# Mutations in a minibinder against a DUF2493 domain

Target, a DUF2493 domain-containing protein from Oscillospiraceae bacterium: MKIAVVGSRTITNVDLAPYLTDCDEIISGGARGVDACAAAYAKEHGIQLTEILPKYERYGRAAPILRNKEIVDAADQILIFWDDKSRGTASVIEYAKKSKKEYQLILLSNH

Starting minibinder, 76 residues: YSADEIYNLVEMAGEAYNSVKNILKERELSEGEARRAKEELNRAIDRFMESINSDYPVERMRERLAEILAIKRRLQ

Modelled complex:
């Protein structure tokens, strides 16, 4: 099962193990924060990692949000870590709903 | 607002950004003119990205997009 890991850049040191128990491939954006946690987890556990990078040359600072659509489309399920503020991550949630993708939302503002 | 509206505005901003970059590559501007236009473009896209915030109304995103489009119009 291909699981996309998406989240706010401000979130670090998240424990992914509880959420990735049936995962053949991790898809992430190659950024900091949650994306970095996903890359580290994939490396530690020998899980295939696919990183879909932003096209900064074409879209500038808007590239990461546009890249997130590609991530959602590529995955079977979406794991989302959200700081309750990032509208970019909020748009991933809504896009997943519109695309009828299975997703799991984890709010981390309680820490 | 909705995810569709946010994504549509972001796509429009990214496309406008890319259009301006292409115009700047094709126009024979002085080094100073090209640098100022690129700096103006980068500030405009940064302001747009800052407007993507749940504390702000979506109208702010539209205003920031209009700033990028104004740069494009001036260079065409």
């Amino acid at each position: 099962m291909k699981i996309a890991v998406v989240g706010s850049r401000t979130i670090t040191n998240v424990d992914l193990a509880p959420y990735l128990t049936d995962c053949d491939e991790i898809i992430s954006g190659g950024a900091r924060g949650v994306d970095a946690c996903a890359a580290a987890y994939a490396k530690e556990h020998g899980i295939q990692l696919t990183e879909i990078l932003p096209k900064y040359e074409r879209y500038g600072r808007a590239a990461p949000i546009l890249r997130n659509k590609e991530i959602v489309d590529a995955a079977d399920q979406i794991l989302i870590f959200w700081d309750d503020k990032s509208r970019g991550t909020a748009s991933v949630i809504e896009y997943a709903k519109k695309s009828k993708k299975e997703y799991q939302l984890i709010l981390l503002s309680n820490h | 607002y909705s995810a569709d509206e946010i994504y549509n505005l972001v796509e429009m901003a990214g496309e406008a950004y890319n259009s301006v970059k292409n115009i700047l590559k094709e126009r024979e501007l002085s080094e100073g003119e090209a640098r100022r236009a690129k700096e103006e473009l980068n500030r405009a896209i940064d302001r747009f990205m800052e407007s993507i915030n749940s504390d702000y109304p979506v109208e702010r995103m539209r205003e920031r997009l209009a700033e990028i489009l104004a740069i494009k119009r001036r260079l065409q």

The site was a largely helical surface where target I65 and L66 offered a hydrophobic patch, flanked by the E57–A62 stretch and by R87, S91, E94 and K98. The starting binder met it mainly with helices 1 and 2. All structures and binding outcomes here were computed, not measured. Every mutation was in the binder, and each variant was built on and compared with the incumbent, the best design up to that point.

## Variant 1: V10W

V10W weakened the modelled interaction. Binder V10 had rested against target I65 and L66, and the variant could not be placed reliably. Tryptophan is also hydrophobic, but was probably too large for this space.

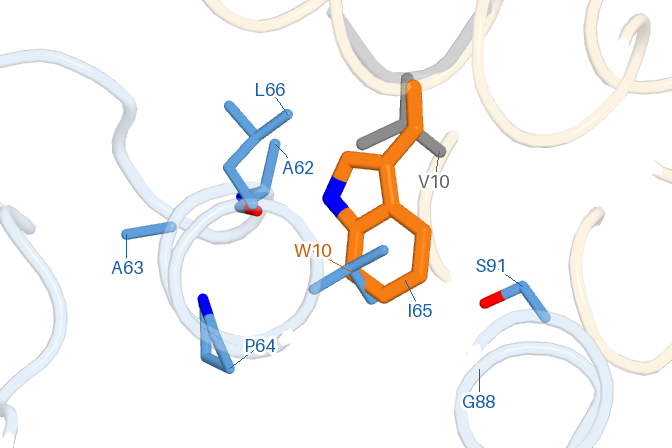
V10W overlaid on the earlier pose near target I65 and L66, with the old side chain gray, the new one orange and target residues blue. Throughout, dashed lines are the polar contacts of just the one model drawn; the description keeps to bonds found in a majority of the models.

## Variant 2: D46W

With D46W, the modelled interaction became weaker. The aspartate in helix 2 had formed a salt bridge with target R61. No dependable pose emerged with tryptophan, whose bulky ring may have crowded the arginine.

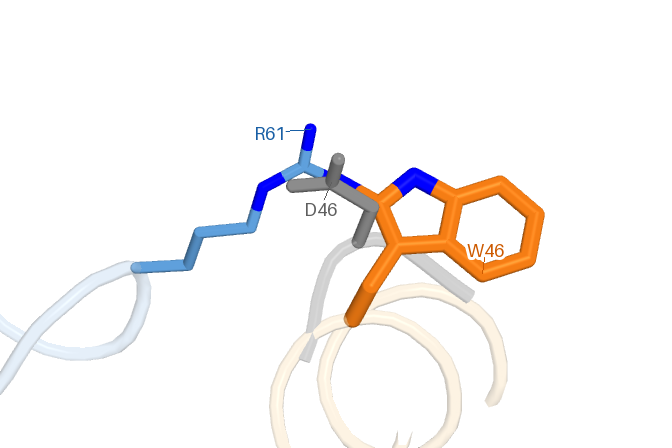
D46W beside target R61.

## Variant 3: D4Q, N18L and M61L

Together, D4Q, N18L and M61L gave a weaker modelled interaction. Binder D4 had paired with target K98, N18 had lain against target R58, and binder M61 had grazed target R87. The mutations removed a charge and a polar amide from the interface, but the pose was uncertain and none could be singled out.

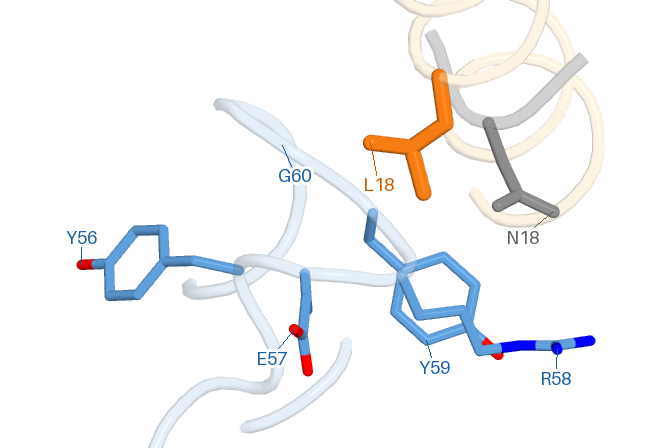
N18L beside target E57, R58 and Y59.

## Variant 4: G14Y

The modelled interaction weakened with G14Y, and the pose became unreliable. Binder G14 had sat just within reach of target R58, Y59 and A62. Glycine's lack of a side chain probably let helix 1 approach closely, leaving no room for a ring.

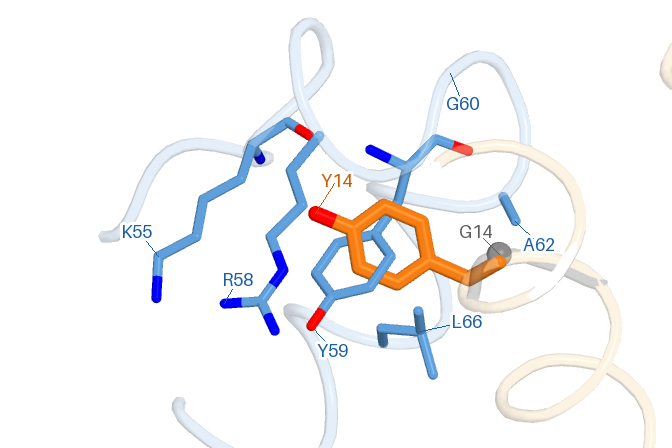
G14Y overlaid on the earlier pose near target R58, Y59 and A62.

## Variant 5: Y7L, E11W and Y17L

Combining Y7L, E11W and Y17L weakened the modelled interaction. Binder Y7 had contacted target I65 and K69 and hydrogen-bonded to S91, Y17 had covered target R58–G60, and E11 had brushed target L66. No trustworthy pose remained to distinguish the loss of either tyrosine from the added bulk at position 11.

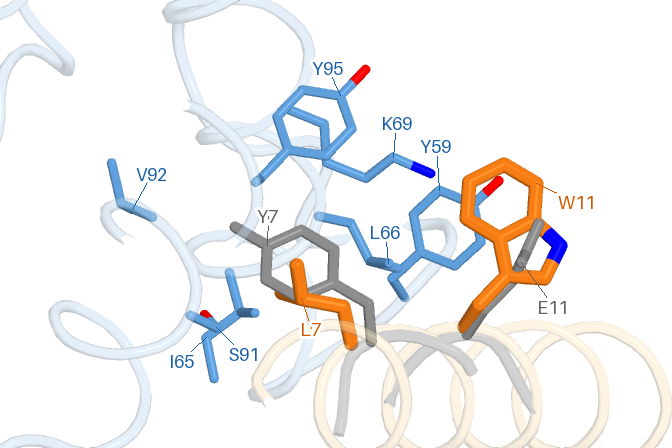
Y7L and E11W overlaid on the earlier pose near target I65, L66, K69 and S91.

## Variant 6: Y7R, E11K and D55N

Y7R, E11K and D55N also left the modelled interaction weaker, with no well-defined pose. Binder E11 and D55 had only skimmed the target, whereas Y7 had made substantial contact. All three mutations made the binder more positive, which may have been unfavorable near target K69 and R87.

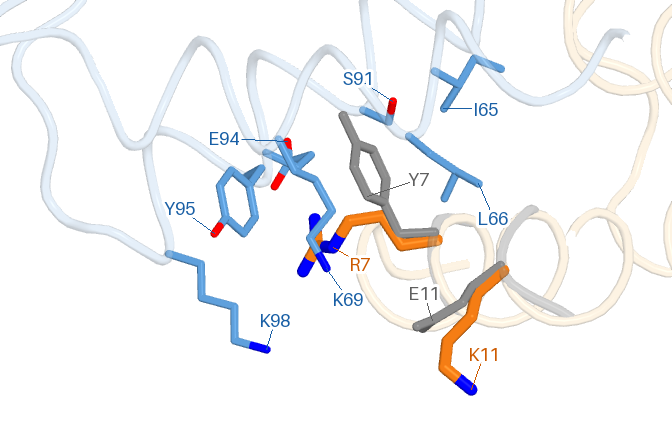
Y7R and E11K overlaid on the earlier pose near target I65, L66 and K69.

## Variant 7: N53Y

N53Y strengthened the modelled interaction and became the incumbent. At the end of helix 2, a backbone hydrogen bond with target R87 gave way to packing against that residue, plausibly because an aromatic face suits arginine's flat, charged group. Elsewhere, binder E15 gained a salt bridge with target R58 and a hydrogen bond to Y59, while binder E50 paired with target R61.

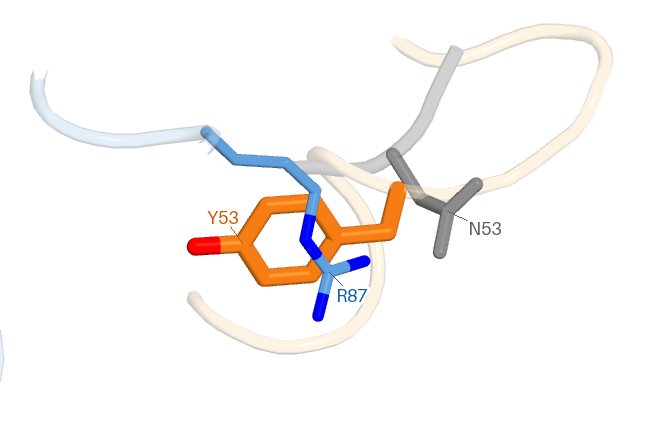
N53Y beside target R87, with the old binder overlaid on the new pose.

## Variant 8: A3I, M49L and Y56Q

The modelled interaction grew much stronger with A3I, M49L and Y56Q, and all three were carried forward. Binder A3 had touched target E94; the larger isoleucine met target Y95 and K98, whose ring and long carbon chain suit a hydrophobic partner. Binder L49 kept methionine's contacts with target R61 and A62 but gave up I65, which binder Y53 now reached. Binder position 56, in a loop, had no lasting contact before or after. Improved packing was a plausible cause, though no mutation was isolated.

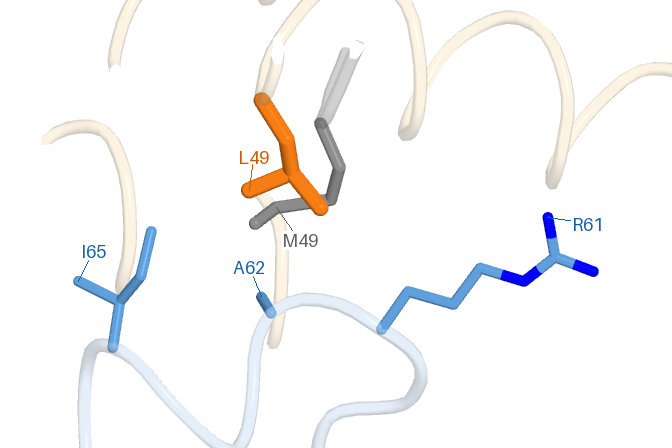
M49L near target R61, A62 and I65.

## Variant 9: E11D, L49V and Y53H

E11D, L49V and Y53H made the modelled interaction much weaker and the pose doubtful. Each shortened a binder side chain: E11 near target L66, L49 against target R61 and A62, and Y53 against target I65 and R87. Together they may have left the interface underfilled.

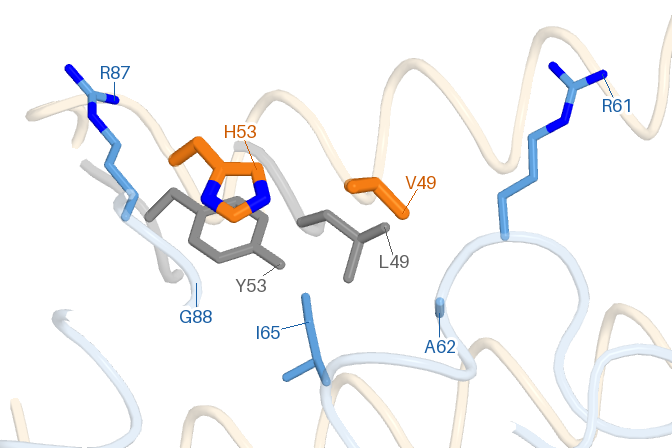
L49V and Y53H near target R61, A62, I65 and R87.

## Variant 10: Y17E

A stronger modelled interaction followed Y17E, which joined the incumbent. The tyrosine had lain across target R58–G60; glutamate contacted G60 and R61 and hydrogen-bonded to the R61 backbone. Binder E11 gained a hydrogen bond to target Y59 and packing with Y59 and L66, although binder K21 lost its bonds to target E57. Removing the ring may have let helix 1 settle more favorably.

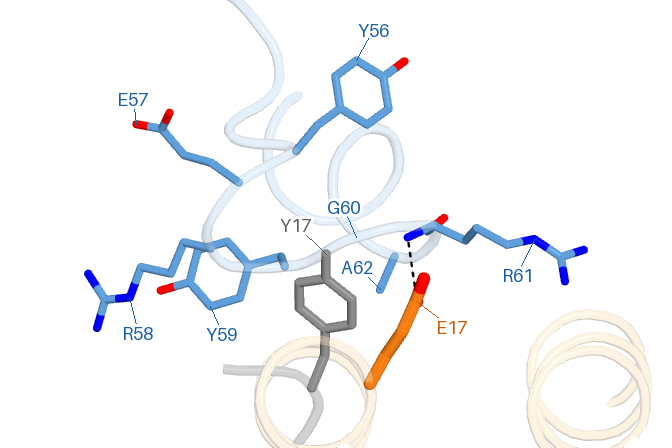
Y17E beside target R58, Y59, G60 and R61.

## Variant 11: G14S

G14S sharply weakened the modelled interaction. The glycine had lain close to target R58–G60 and A62, and even serine left no credible pose. Taken with G14Y, this suggested that the position had almost no room for a side chain.

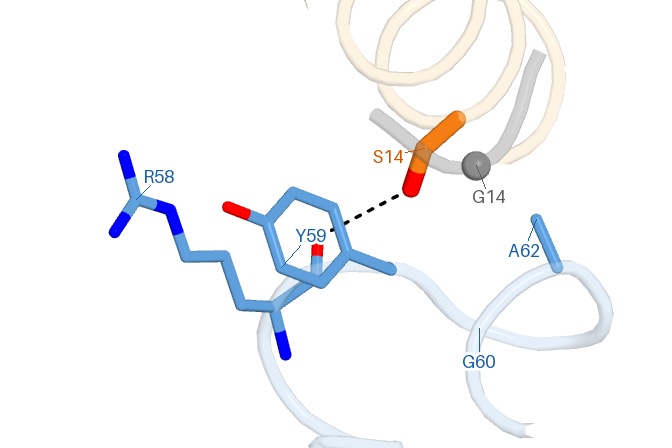
G14S near target R58, Y59, G60 and A62.

## Variant 12: I3M, E50Q and Y53L

With I3M, E50Q and Y53L, the modelled interaction was far weaker. The pose shifted: binder residue 3 moved from target Y95 and K98 to K69, and binder Y7 left target I65, K69 and Y95 for Y59 and L66. Neutral Q50 lost the salt bridge that E50 had by then formed with target R87. Binder L53 retained tyrosine's neighbors, target I65, R87 and S91, but offered them no aromatic face. Which mutation drove the shift was unresolved.

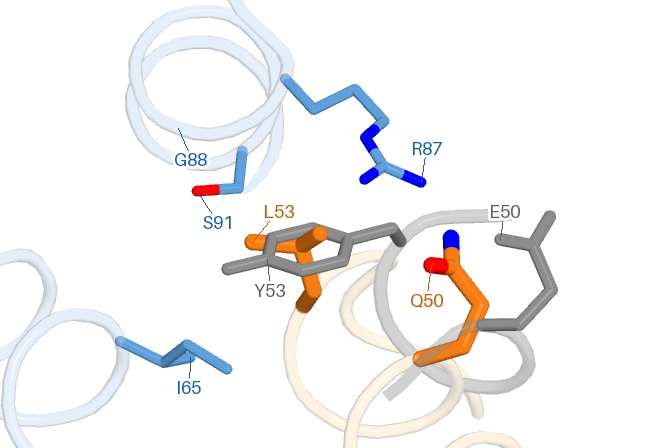
Y53L and E50Q near target I65, R87 and S91.

## Variant 13: D46G

D46G left the modelled interaction essentially unchanged and was not kept. The salt bridge with target R61 disappeared, while binder N42 gained a hydrogen bond to that arginine, perhaps compensating. The earlier result with D46W therefore seemed to reflect added bulk more than lost charge.

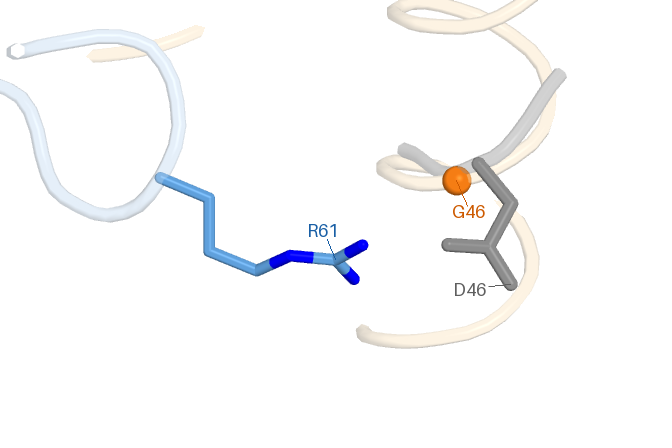
D46G beside target R61.

## Variant 14: E11Y, E15D and E50K

The set E11Y, E15D and E50K weakened the modelled interaction. Binder Y11 still lay against target Y59 and L66 but lacked the hydrogen bond to Y59. The shorter D15 no longer bridged to target R58, and K50 lost the pairing with target R87, as expected of a like charge. Any of these losses could have contributed.

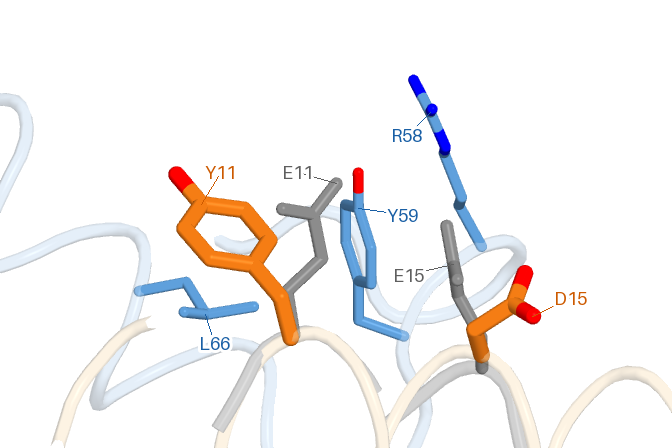
E11Y and E15D near target R58, Y59 and L66.

## Variant 15: Y7F, E15D and D46V

Y7F, E15D and D46V produced a much weaker modelled interaction. Binder F7 preserved the contacts with target I65, K69 and Y95. However, D15 and V46 lost their salt bridges with target R58 and R61, respectively, and binder E50 parted from target R87. A new bridge from binder E17 to target R61 apparently did not compensate. The mutations' separate effects remained unknown.

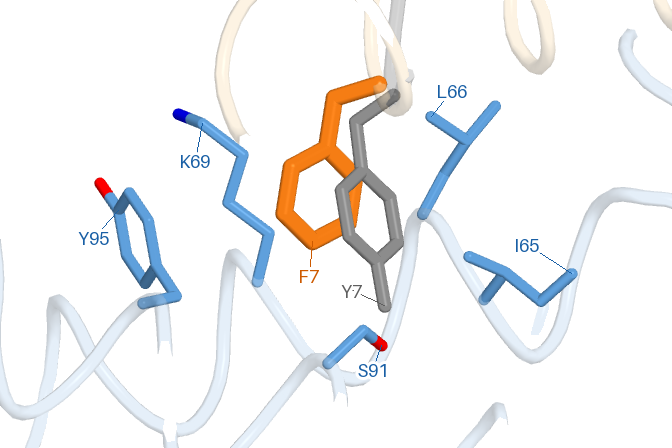
Y7F near target I65, K69 and Y95, with the old binder overlaid on the new pose.

## Variant 16: N18Q, K38R and R62M

N18Q, K38R and R62M strengthened the modelled interaction, giving a new incumbent. Binder N18 had scarcely reached target E57 and R58; glutamine, one carbon longer, lay along E57–G60 and hydrogen-bonded to the E57 backbone. Binder S54 also gained a hydrogen bond to target R87. Binder positions 38 and 62 made no persistent target contact before or after, so Q18 offered the most visible explanation, although it was not tested alone.

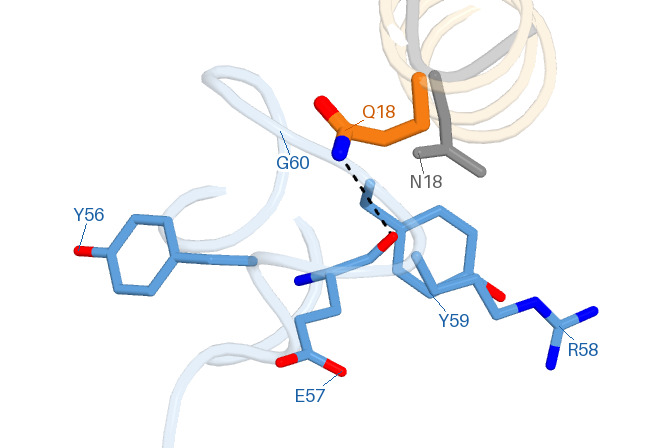
N18Q beside target E57, R58, Y59 and G60.

## Variant 17: N42Q, I45A and E50R

The modelled interaction became weaker with N42Q, I45A and E50R. Binder Q42 touched target R61 without the former backbone hydrogen bond, and the small A45 gave up most of isoleucine's contact with it. Binder R50 could not pair with target R87, and binder S54 lost its bond there too. Looser contact with both arginines may have been responsible.

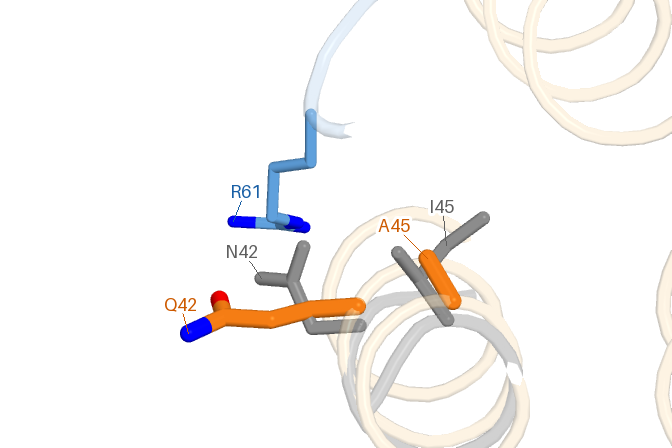
N42Q and I45A beside target R61.

## Variant 18: E17G

E17G made little difference to the modelled interaction, and the incumbent stayed. Glycine lost the contacts with target G60 and R61, including the hydrogen bond. This suggested that Y17E had helped more by removing tyrosine than by supplying glutamate.

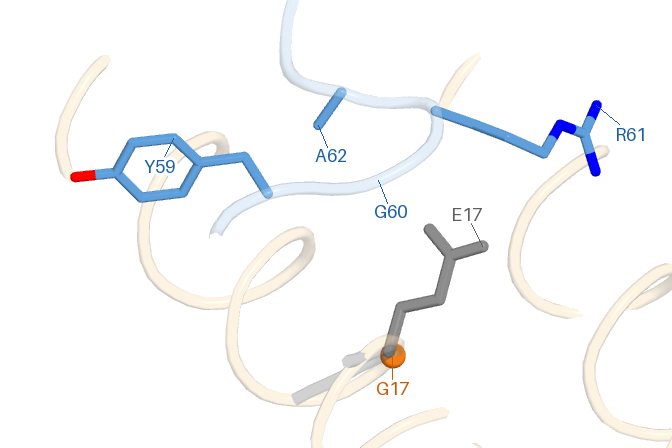
E17G near target G60 and R61.

## The resulting design

Variant 16 was the best overall, with a confidently predicted interface and a much stronger modelled interaction than the start. It carried A3I, Y17E, N18Q, K38R, M49L, N53Y, Y56Q and R62M.

Final sequence: YSIDEIYNLVEMAGEAEQSVKNILKERELSEGEARRAREELNRAIDRFLESIYSDQPVERMMERLAEILAIKRRLQ

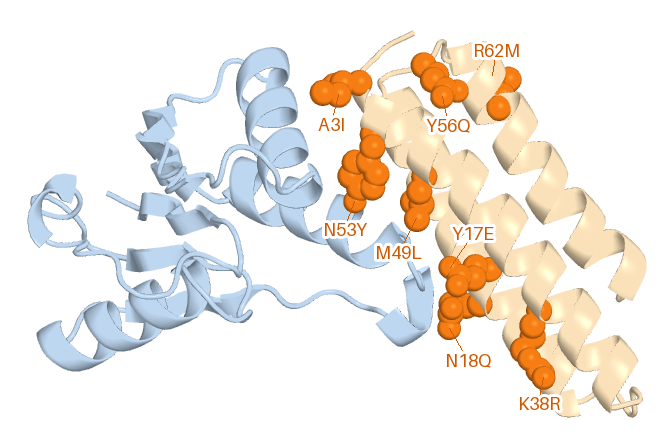
The final complex, with the target pale blue, the binder pale orange and side chains that differ from the start as orange spheres.

## What the predictions favored

The predictions favored hydrophobic packing around target I65, L66 and Y95, supplied by binder I3, Y7 and V10, with tyrosine at binder 53 spanning target I65, R87 and S91. Along target E57–G60, they favored glycine at binder 14 and the reach of glutamine at 18. Binder 17 did about equally well with glutamate or glycine.

Around this core, binder glutamates at 11, 15 and 50 met target Y59, R58 and R87, respectively, while binder N42, I45 and L49 engaged target R61. Replacing these residues accompanied weaker predicted binding, but always alongside other mutations. The salt bridge from binder D46 appeared dispensable.

The clearest things to avoid were tryptophan at binder 10 or 46 and even a small side chain at 14. More tentatively, the predictions disfavored shortening binder E15, replacing the tyrosines at 7 and 53, and adding positive charge opposite the target's arginines.